Designing an antibody Fv against the EH domain of END3

The target is the EH domain of actin cytoskeleton-regulatory complex protein END3 from Eremothecium gossypii: EIKKYWQIFSGLSPSDNKVTHDQVAPILHNSKLEAGVLGKIWFLSDIDGDGNLDFEEFVICMRLIFDMVNQNITAVPDELPDWLVPGSKVE

The starting antibody Fv is: VH: QVQLVQSGAEVKKPGASVKVSCKAFGYTSIYYFIHWVRQAPGQGLEWVGWIYFYNARTNYAQKFQGRVTMTRDTSISTAYMELSRLRSDDTAVYYCARRLINNLYFDIWGQGTMVTVSS VL: DIQMTQSPSSVSASVGDRVTIACRASESLLAEYNWYQQRPGKAPQLLIYAVSKLQSGVPSRFSGSGSGTDFTLTINSLQPEDFATYYCQQLDYYSATFGGGTKLEIK

Computed backbone of the complex, before any changes:
């Protein structure tokens, strides 16, 4: 599963190991989720707060999108659950 | 019922700092943003930045980067904006406005705080 | 440094008139587009959100429309209380941009 996400991430031509919103936009558009939902997901995934996603943040974004699309969750949580936060980003 | 109440007017000299407060009443969630917007006399609205009340994460407009600091105190439901190295063109009414995390609009505005910077 | 272009900067109109205010912004998948009303000496108030949705308590003579980069606010049958300044806004989770404003004055 992580290997599949890495292949997708690498295929987006990351710069300095990060992807921009514009690079991910086709995936976001194809999800058919509303702008507010996508914006919240991106904001929560961007743990570093710089507006771009490194690979760990990209994986969070993709998992939340997948769970919303497949109705595994009915709403994006207001804060990331602890089990989604990468160990490298725990303060 | 829900309202934002801001601190009173301030008169400052160039080079000083000002700290404006914005207290939320009638609201118990912490999952909201406080945006700050200023309006110089006779001019339009200019976005300054936001603080996310939950975790104090901030984002500032580029123009204010390095001069503005936003903080909050969850125990009294209050957000703050501090602007340093004031100059005469910082004279404006400073508004706080709430945005709930699930919404992409400002639903409640404070009454505004006039900051006058003059020699 | 993306700016919203709002036109006209002022409109002179009479009670009962129909007024249309235009706003142009950059297209964004993550942004929404809102309108605020500001009466003289008062804070702005939300009027329309998400292009066309009226905030609670806003009279039905106000309407919003648009898509992509072009958005309009229409006021049908102006009332005395509608003489105010109107601002469009592009807003996402990271930033907000306001149009330059349109002052609606009595003729």
């Amino acid at each position: 599963e992580i290997k599949k996400y890495w292949q997708i991430f690498s295929g987006l031509s990351p710069s300095d190991n990060k992807v921009t919103h514009d690079q991910v936009a086709p995936i976001l558009h194809n999800s058919k989720l509303e702008a507010g939902v996508l914006g919240k997901i991106w904001f929560l995934s961007d743990i570093d707060g710089d507006g771009n996603l490194d690979f760990e943040e990209f994986v969070i974004c993709m998992r939340l999108i997948f769970d919303m699309v497949n109705q595994n969750i009915t709403a994006v949580p207001d804060e990331l659950p602890d089990w989604l936060v990468p160990g490298s980003k725990v303060e | 019922q829900v309202q934002l109440v801001q601190s009173g007017a301030e008169v400052k000299k160039p080079g000083a700092s000002v700290k404006v407060s914005c207290k939320a009443f009638g609201y118990t969630s912490i999952y909201y943003f406080i945006h700050w917007v200023r309006q110089a006399p006779g001019q339009g609205l200019e976005w300054v930045g936001w603080i996310y009340f939950y975790n104090a994460r901030t984002n500032y407009a580029q123009k204010f980067q390095g001069r503005v600091t936003m903080t909050r105190d969850t125990s009294i439901s209050t957000a703050y904006m501090e602007l340093s190295r004031l100059r005469s063109d910082d004279t404006a009414v400073y508004y706080c406005a709430r945005r709930l995390i699930n919404n992409l609009y400002f639903d409640i505005w404070g009454q505004g705080t006039m900051v006058t910077v003059s020699s | 440094d993306i700016q919203m272009t709002q036109s006209p900067s002022s409109v002179s109109a009479s009670v009962g008139d129909r007024v249309t205010i235009a706003c142009r912004a950059s297209e964004s998948l993550l942004a929404e587009y809102n309108w605020y009303q500001q009466r003289p000496g008062k804070a702005p108030q939300l009027l329309i959100y998400a292009v066309s949705k009226l905030q609670s308590g806003v009279p039905s003579r106000f309407s919003g429309s648009g898509s992509g980069t072009d958005f309009t606010l229409t006021i049908n049958s102006l009332q005395p209380e509608d003489f105010a300044t109107y601002y469009c806004q592009q807003l996402d989770y990271y930033s907000a941009t306001f149009g330059g404003g349109t002052k609606l004055e009595i003729k």

The site is mostly helical, taking in target His21, Ala25 and Leu28 and a stretch that includes Leu38, Gly39, Lys40, Trp42 and Phe43. Target loops add the acidic Glu34, Asp46, Asp78 and Glu79. All structures and outcomes here are computed, not measured. Residues are numbered sequentially along each chain, and each step modifies the running best, initially the starting Fv.

1. Q: What do heavy-chain Tyr54Ser in CDR-H2 and light-chain Leu29Tyr in CDR-L1 do together?
A: The pair ranks about level with the start and is not kept. The serine loses the old tyrosine's hydrogen bond to target Glu79, while the new light-chain ring stays against target His21 and trades Leu28 for His29.

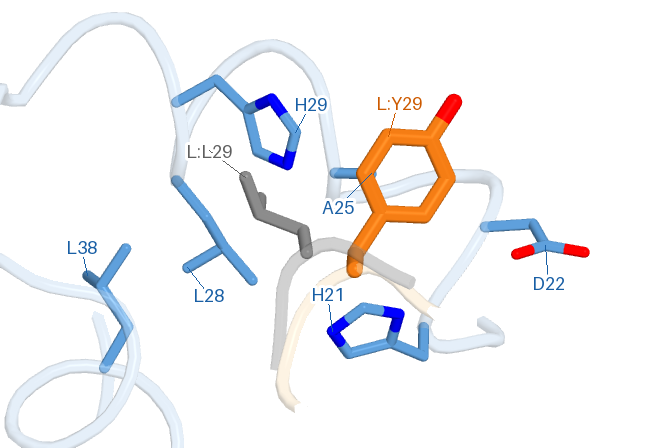
Light-chain Leu29Tyr near target His21, Leu28 and His29, with the old side chain gray, the new one orange and target residues blue. Only one of the repeated predictions is pictured each time, with dashes for its possible hydrogen bonds; the text counts only contacts that most of the models share.

2. Q: How does heavy-chain Tyr54Ser fare alone?
A: The ranking is again about the same, so the start remains the running best. Tyrosine both lies against target Glu79 and hydrogen-bonds to it, whereas the short serine hardly reaches it. In this background, that contact appears dispensable.

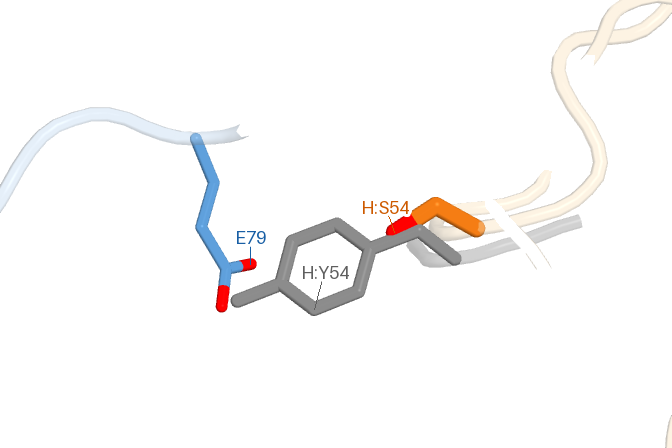
Heavy-chain Tyr54Ser beside target Glu79.

3. Q: What follows from heavy-chain Ile101His in CDR-H3?
A: It roughly ties the running best and is set aside. Histidine keeps isoleucine's contacts with target Lys40 and Asp78, adding contact with Phe43 and a hydrogen bond to the Asp78 backbone. Hydrogen bonds lost elsewhere, to target Glu79 and the Asp46 backbone, may offset these gains.

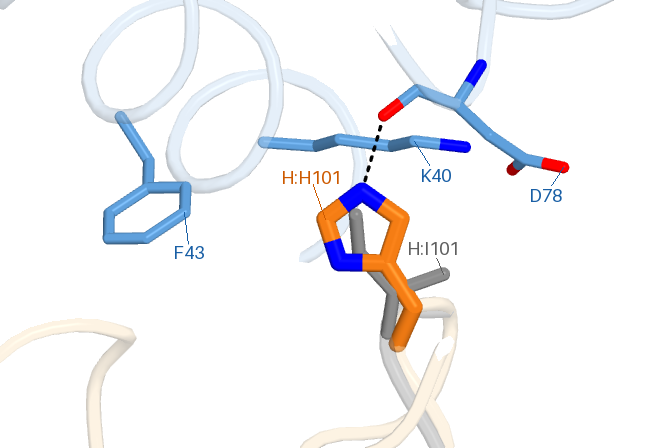
Heavy-chain Ile101His among target Lys40, Phe43 and Asp78.

4. Q: What about heavy-chain Tyr31His in CDR-H1 with light-chain Val51Ala in CDR-L2?
A: This design ranks higher and becomes the running best. Like tyrosine, histidine rests against target Asp78 and Glu79 and hydrogen-bonds to the latter. Light-chain position 51 has no lasting target contact in either form. Heavy-chain Arg57 gains contact with target Gly49, but the contacts do not clearly explain the improvement or single out either replacement.

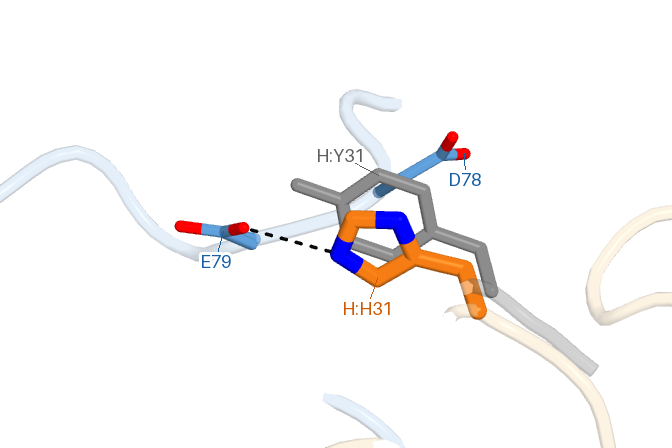
Heavy-chain Tyr31His beside target Asp78 and Glu79.

5. Q: What is the effect of light-chain Leu29Thr?
A: It underperforms in silico and is dropped. Leucine lies against target His21, Ala25 and Leu28, a helical patch that the shorter, more polar threonine seems unable to hold. Heavy-chain His31 also loses its contacts with target Glu79.

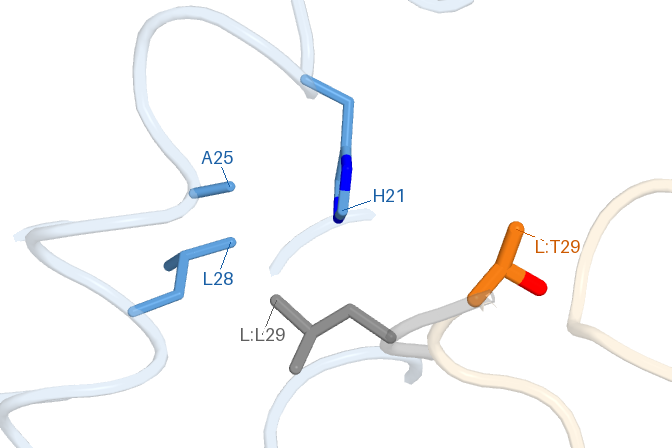
Light-chain Leu29Thr with target His21, Ala25 and Leu28.

6. Q: How does heavy-chain Ile101Ala compare?
A: Alanine ranks lower, so isoleucine stays. Contact with target Lys40 and Asp78 disappears, and heavy-chain His31 again lets go of target Glu79. A lone methyl group is probably too small to fill this space.

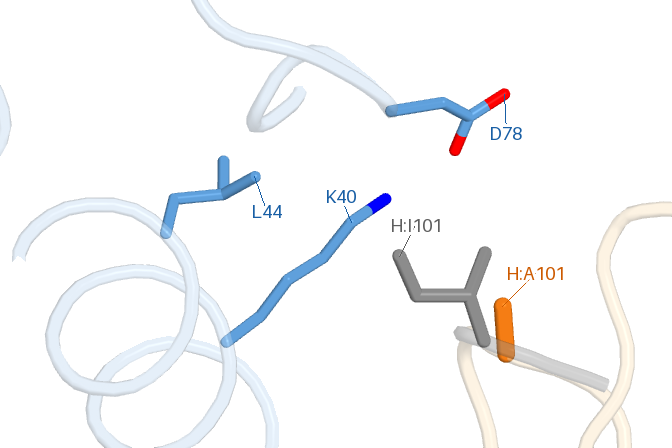
Heavy-chain Ile101Ala with target Lys40, Leu44 and Asp78.

7. Q: What happens with heavy-chain Leu100Asp in CDR-H3?
A: The design ranks slightly higher, and the replacement is carried forward. Neither side chain touches the target consistently, but nearby heavy-chain Asn102 gains a hydrogen bond to target Asp78. The effect may be indirect, through the way the loop sits.

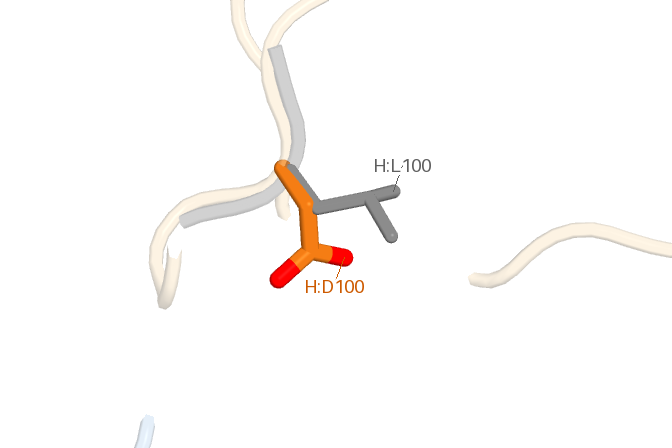
Heavy-chain Leu100Asp, with no target residue near enough to draw.

8. Q: How do heavy-chain Asn102Tyr and light-chain Leu29Phe fare together?
A: They rank far lower and are discarded. Beforehand, the asparagine hydrogen-bonds to target Lys40 and Asp78, and the leucine touches target Leu28. Afterwards the antibody cannot be placed reliably, so its contacts are unknown. Either larger ring might crowd the interface.

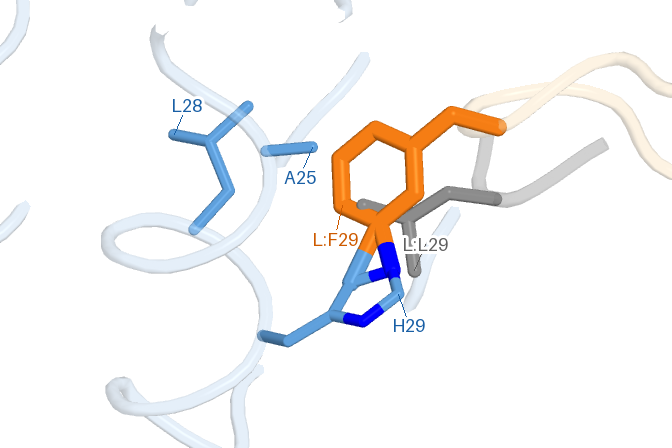
Light-chain Leu29Phe with target Ala25, Leu28 and His29.

9. Q: What comes of heavy-chain Ile101Glu with light-chain Tyr94Thr in CDR-L3?
A: The pair underperforms in silico by a wide margin and is dropped. Glutamate forms a salt bridge with target Lys40 but also brings its negative charge close to Asp78. Threonine gives up tyrosine's contacts with target Trp42, Phe43 and Gly51 and its hydrogen bond to Asp46. Repulsion, the missing ring or both could be responsible.

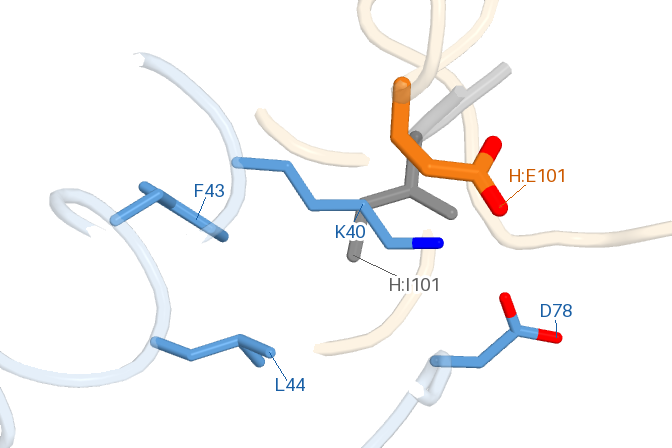
Heavy-chain Ile101Glu among target Lys40, Phe43, Leu44 and Asp78.

10. Q: What does heavy-chain Arg57Lys in CDR-H2 do?
A: The ranking hardly moves, and arginine stays. Arginine touches target Phe43 and Gly49 and engages Asp46 through a salt bridge and a backbone hydrogen bond. Lysine, also positive, instead hydrogen-bonds to the backbone of target Ile47. The contacts do not explain why this exchange costs so little.

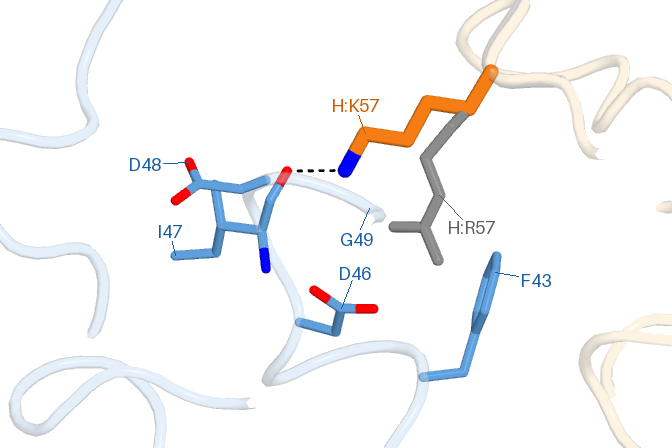
Heavy-chain Arg57Lys near target Phe43, Asp46, Ile47 and Gly49.

11. Q: Where does heavy-chain Tyr54Asn rank when joined by heavy-chain Leu104Lys in CDR-H3?
A: The pair ranks lower, and neither is kept. Asparagine preserves the hydrogen bond to target Glu79 without the ring's packing. Lysine settles against target Ala35 and Gly36, where leucine only grazes Gly36. Heavy-chain Ile101 and Asn102 both lose their hold on target Asp78, which may contribute to the decline.

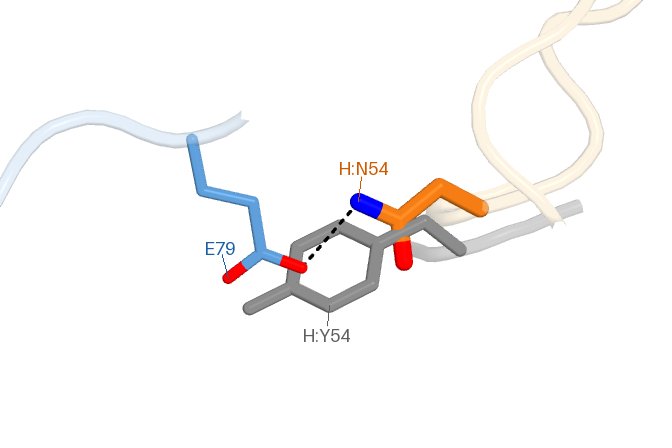
Heavy-chain Tyr54Asn beside target Glu79.

12. Q: What is the result of heavy-chain Ile101Tyr with light-chain Tyr93Leu in CDR-L3?
A: This combination ranks far lower and is rejected. In the running best, the isoleucine meets target Lys40 and Asp78, while the light-chain tyrosine covers target Gly39, Lys40 and Phe43. The variant yields no dependable model of the complex, so added bulk at one position and a lost ring at the other are only possible causes.

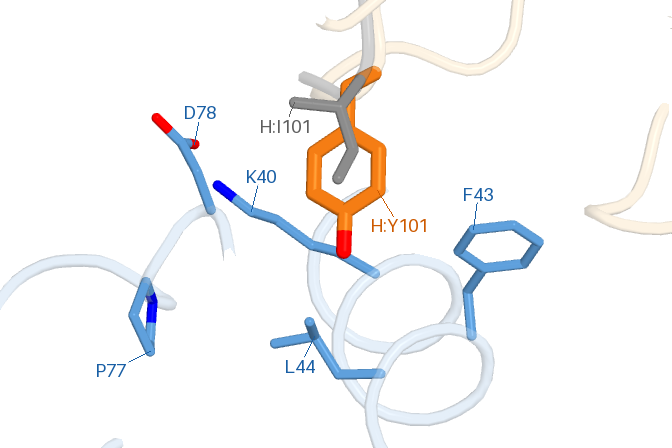
Heavy-chain Ile101Tyr with target Lys40, Phe43, Leu44, Pro77 and Asp78.

13. Q: What if heavy-chain Arg57Lys comes with heavy-chain Asn102Thr?
A: The design underperforms in silico and is not kept. Lysine trades arginine's contacts for a backbone hydrogen bond to target Ile47 and a salt bridge with Glu91. Threonine hydrogen-bonds to target Lys40 but, unlike asparagine, not to Asp78. Since the lysine alone is neutral in step 10, suspicion falls on the threonine or the combination.

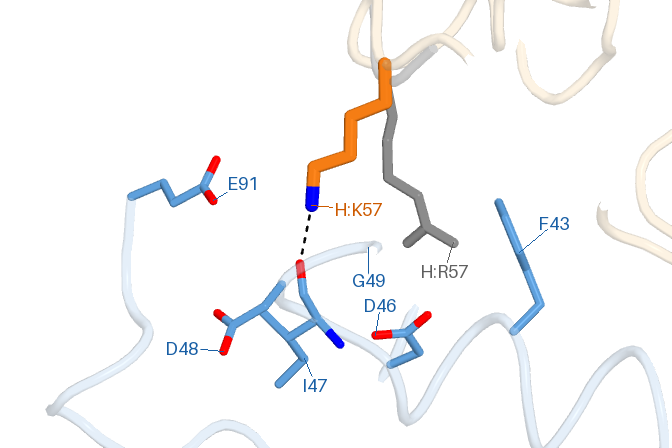
Heavy-chain Arg57Lys near target Phe43, Asp46, Ile47 and Glu91.

14. Q: How does heavy-chain Tyr54Ser fare on the present running best?
A: Here it ranks lower, so tyrosine stays. Serine again all but loses target Glu79, and heavy-chain His31 also loses its hydrogen bond to that residue. The contrast with step 2 suggests that the cost of a replacement depends on the rest of the antibody.

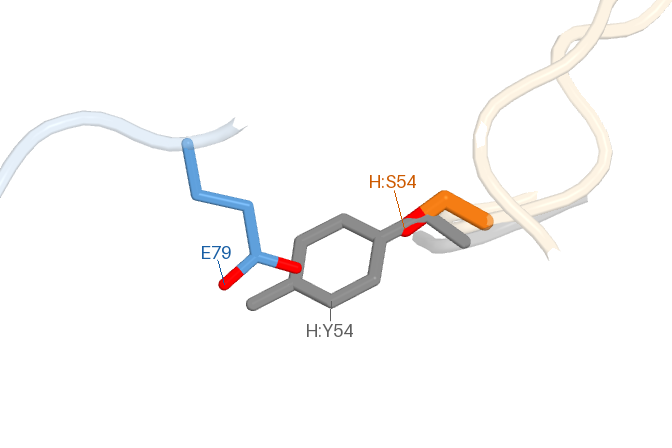
Heavy-chain Tyr54Ser next to target Glu79.

15. Q: What do heavy-chain Arg99Gln in CDR-H3 and light-chain Leu30Phe in CDR-L1 do together?
A: They outperform the running best in silico, and both are carried forward. Leucine touches target His21 and Leu38, while phenylalanine keeps these and extends to Leu28, Gly39 and Trp42. Fuller coverage of this largely hydrophobic patch plausibly helps. Heavy-chain position 99 makes no lasting target contact before or after, though removing its charge could also matter.

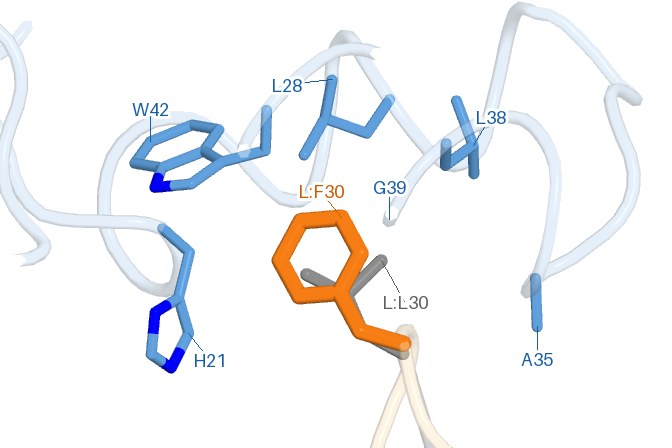
Light-chain Leu30Phe among target His21, Leu28, Leu38, Gly39 and Trp42.

16. Q: What follows from light-chain Glu32Tyr in CDR-L1?
A: Ranking slightly higher, this becomes the running best. The old glutamate sits close to target Glu34, one negative charge facing another. Tyrosine lies against that residue and hydrogen-bonds to it, probably turning a repulsion into a modest attraction.

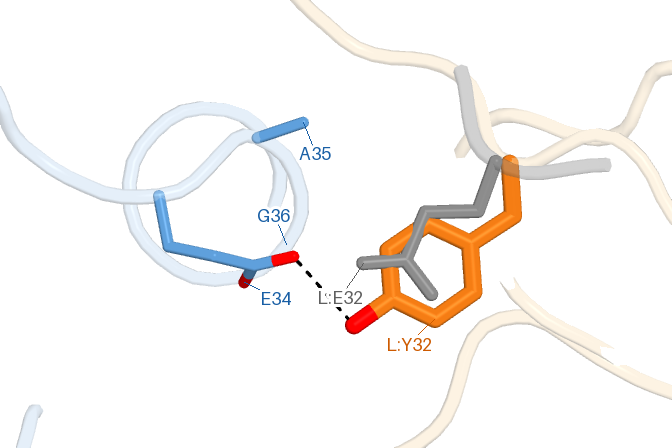
Light-chain Glu32Tyr near target Glu34, Ala35 and Gly36.

17. Q: How do heavy-chain His31Tyr and light-chain Phe30Ile compare with the running best?
A: They come out about even and are not adopted. Tyrosine makes the same contacts as histidine with target Asp78 and Glu79. Isoleucine holds target His21, Leu38 and Gly39 but loses Leu28 and Trp42. In this pairing, at least, a smaller hydrophobic side chain seems adequate.

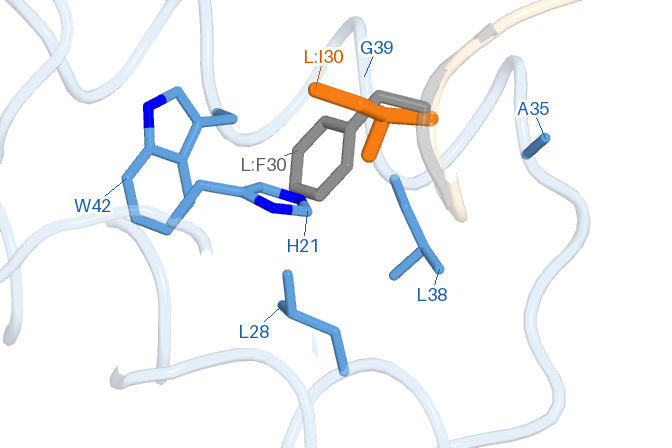
Light-chain Phe30Ile among target His21, Leu28, Leu38, Gly39 and Trp42.

18. Q: What about light-chain Phe30Ala with light-chain Tyr32Arg?
A: The pair ranks lower and is dropped. Alanine leaves phenylalanine's patch and merely brushes target Ala35. Arginine, despite its complementary charge, loses tyrosine's hold on target Glu34 and finds no stable partner on the target. Either loss could account for the result.

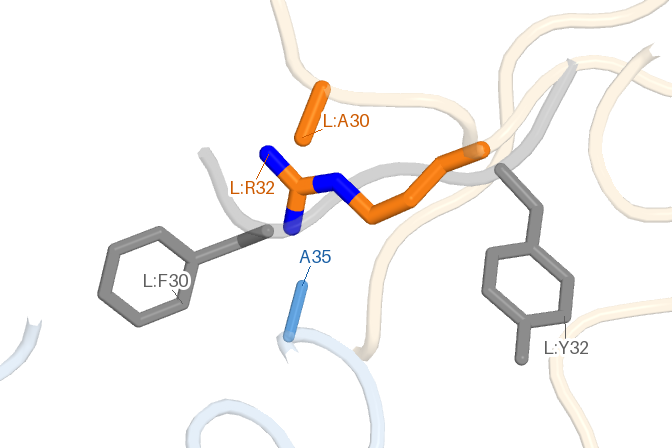
Light-chain Phe30Ala and Tyr32Arg near target Ala35, with the old binder laid onto the new pose.

19. Q: What does heavy-chain Ile101Tyr do alone?
A: It underperforms in silico, and isoleucine stays. The ring keeps contact with target Lys40 and Asp78 and adds Phe43. However, heavy-chain Arg57 loses its hydrogen bond to the target Asp46 backbone, and heavy-chain Asn102 loses its bond to target Asp78. With histidine tolerated and alanine not, this position seems to suit a medium-sized side chain.

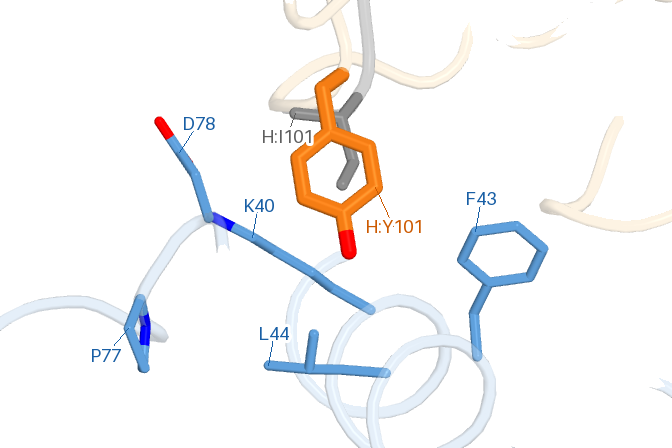
Heavy-chain Ile101Tyr among target Lys40, Phe43, Leu44, Pro77 and Asp78.

The overall best is the design from step 16, which ranks far higher than the start and has a confidently predicted interface. It carries heavy-chain Tyr31His, Arg99Gln and Leu100Asp, with light-chain Leu30Phe, Glu32Tyr and Val51Ala.

Its sequence is: VH: QVQLVQSGAEVKKPGASVKVSCKAFGYTSIHYFIHWVRQAPGQGLEWVGWIYFYNARTNYAQKFQGRVTMTRDTSISTAYMELSRLRSDDTAVYYCARQDINNLYFDIWGQGTMVTVSS VL: DIQMTQSPSSVSASVGDRVTIACRASESLFAYYNWYQQRPGKAPQLLIYAASKLQSGVPSRFSGSGSGTDFTLTINSLQPEDFATYYCQQLDYYSATFGGGTKLEIK

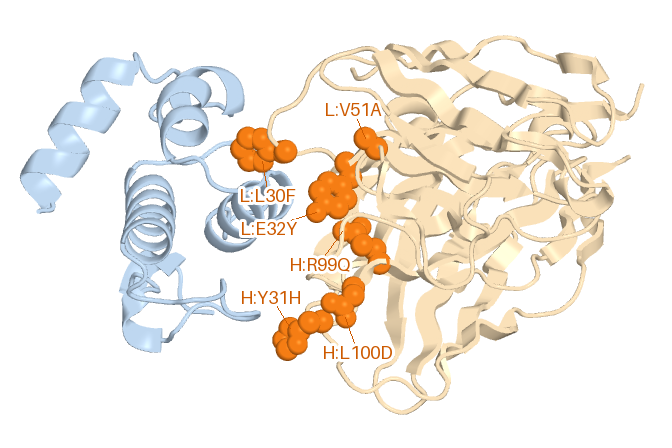
The whole final complex, with the target pale blue, the binder pale orange and side chains that differ from the start as orange spheres.

Against this target, the predictions favor aromatic and hydrophobic cover for the helices. Heavy-chain Phe33, Trp50 and Tyr52, none of them varied here, gather around target Phe43 with light-chain Tyr93 and Tyr94. Designs lacking either light-chain tyrosine rank far lower, although each carries a second replacement. Near target His21, Leu28 and Leu38, the favored choices are leucine at light-chain 29 and a substantial hydrophobic residue, such as phenylalanine or perhaps isoleucine, at light-chain 30.

At the acidic loops, the predictions favor hydrogen-bonding partners: light-chain Tyr32 for target Glu34, heavy-chain Tyr54 and a histidine or tyrosine at heavy-chain 31 for target Glu79, and heavy-chain Asn102 between target Lys40 and Asp78. Heavy-chain 57 accepts arginine or lysine, and heavy-chain 101 accepts isoleucine or histidine. Aspartate at heavy-chain 100 is slightly favored without steady target contact. The predictions discourage very small or very bulky residues at heavy-chain 101, acidic side chains placed against the target's own, and shrinking the side chains that cover its hydrophobic patches down to alanine or threonine.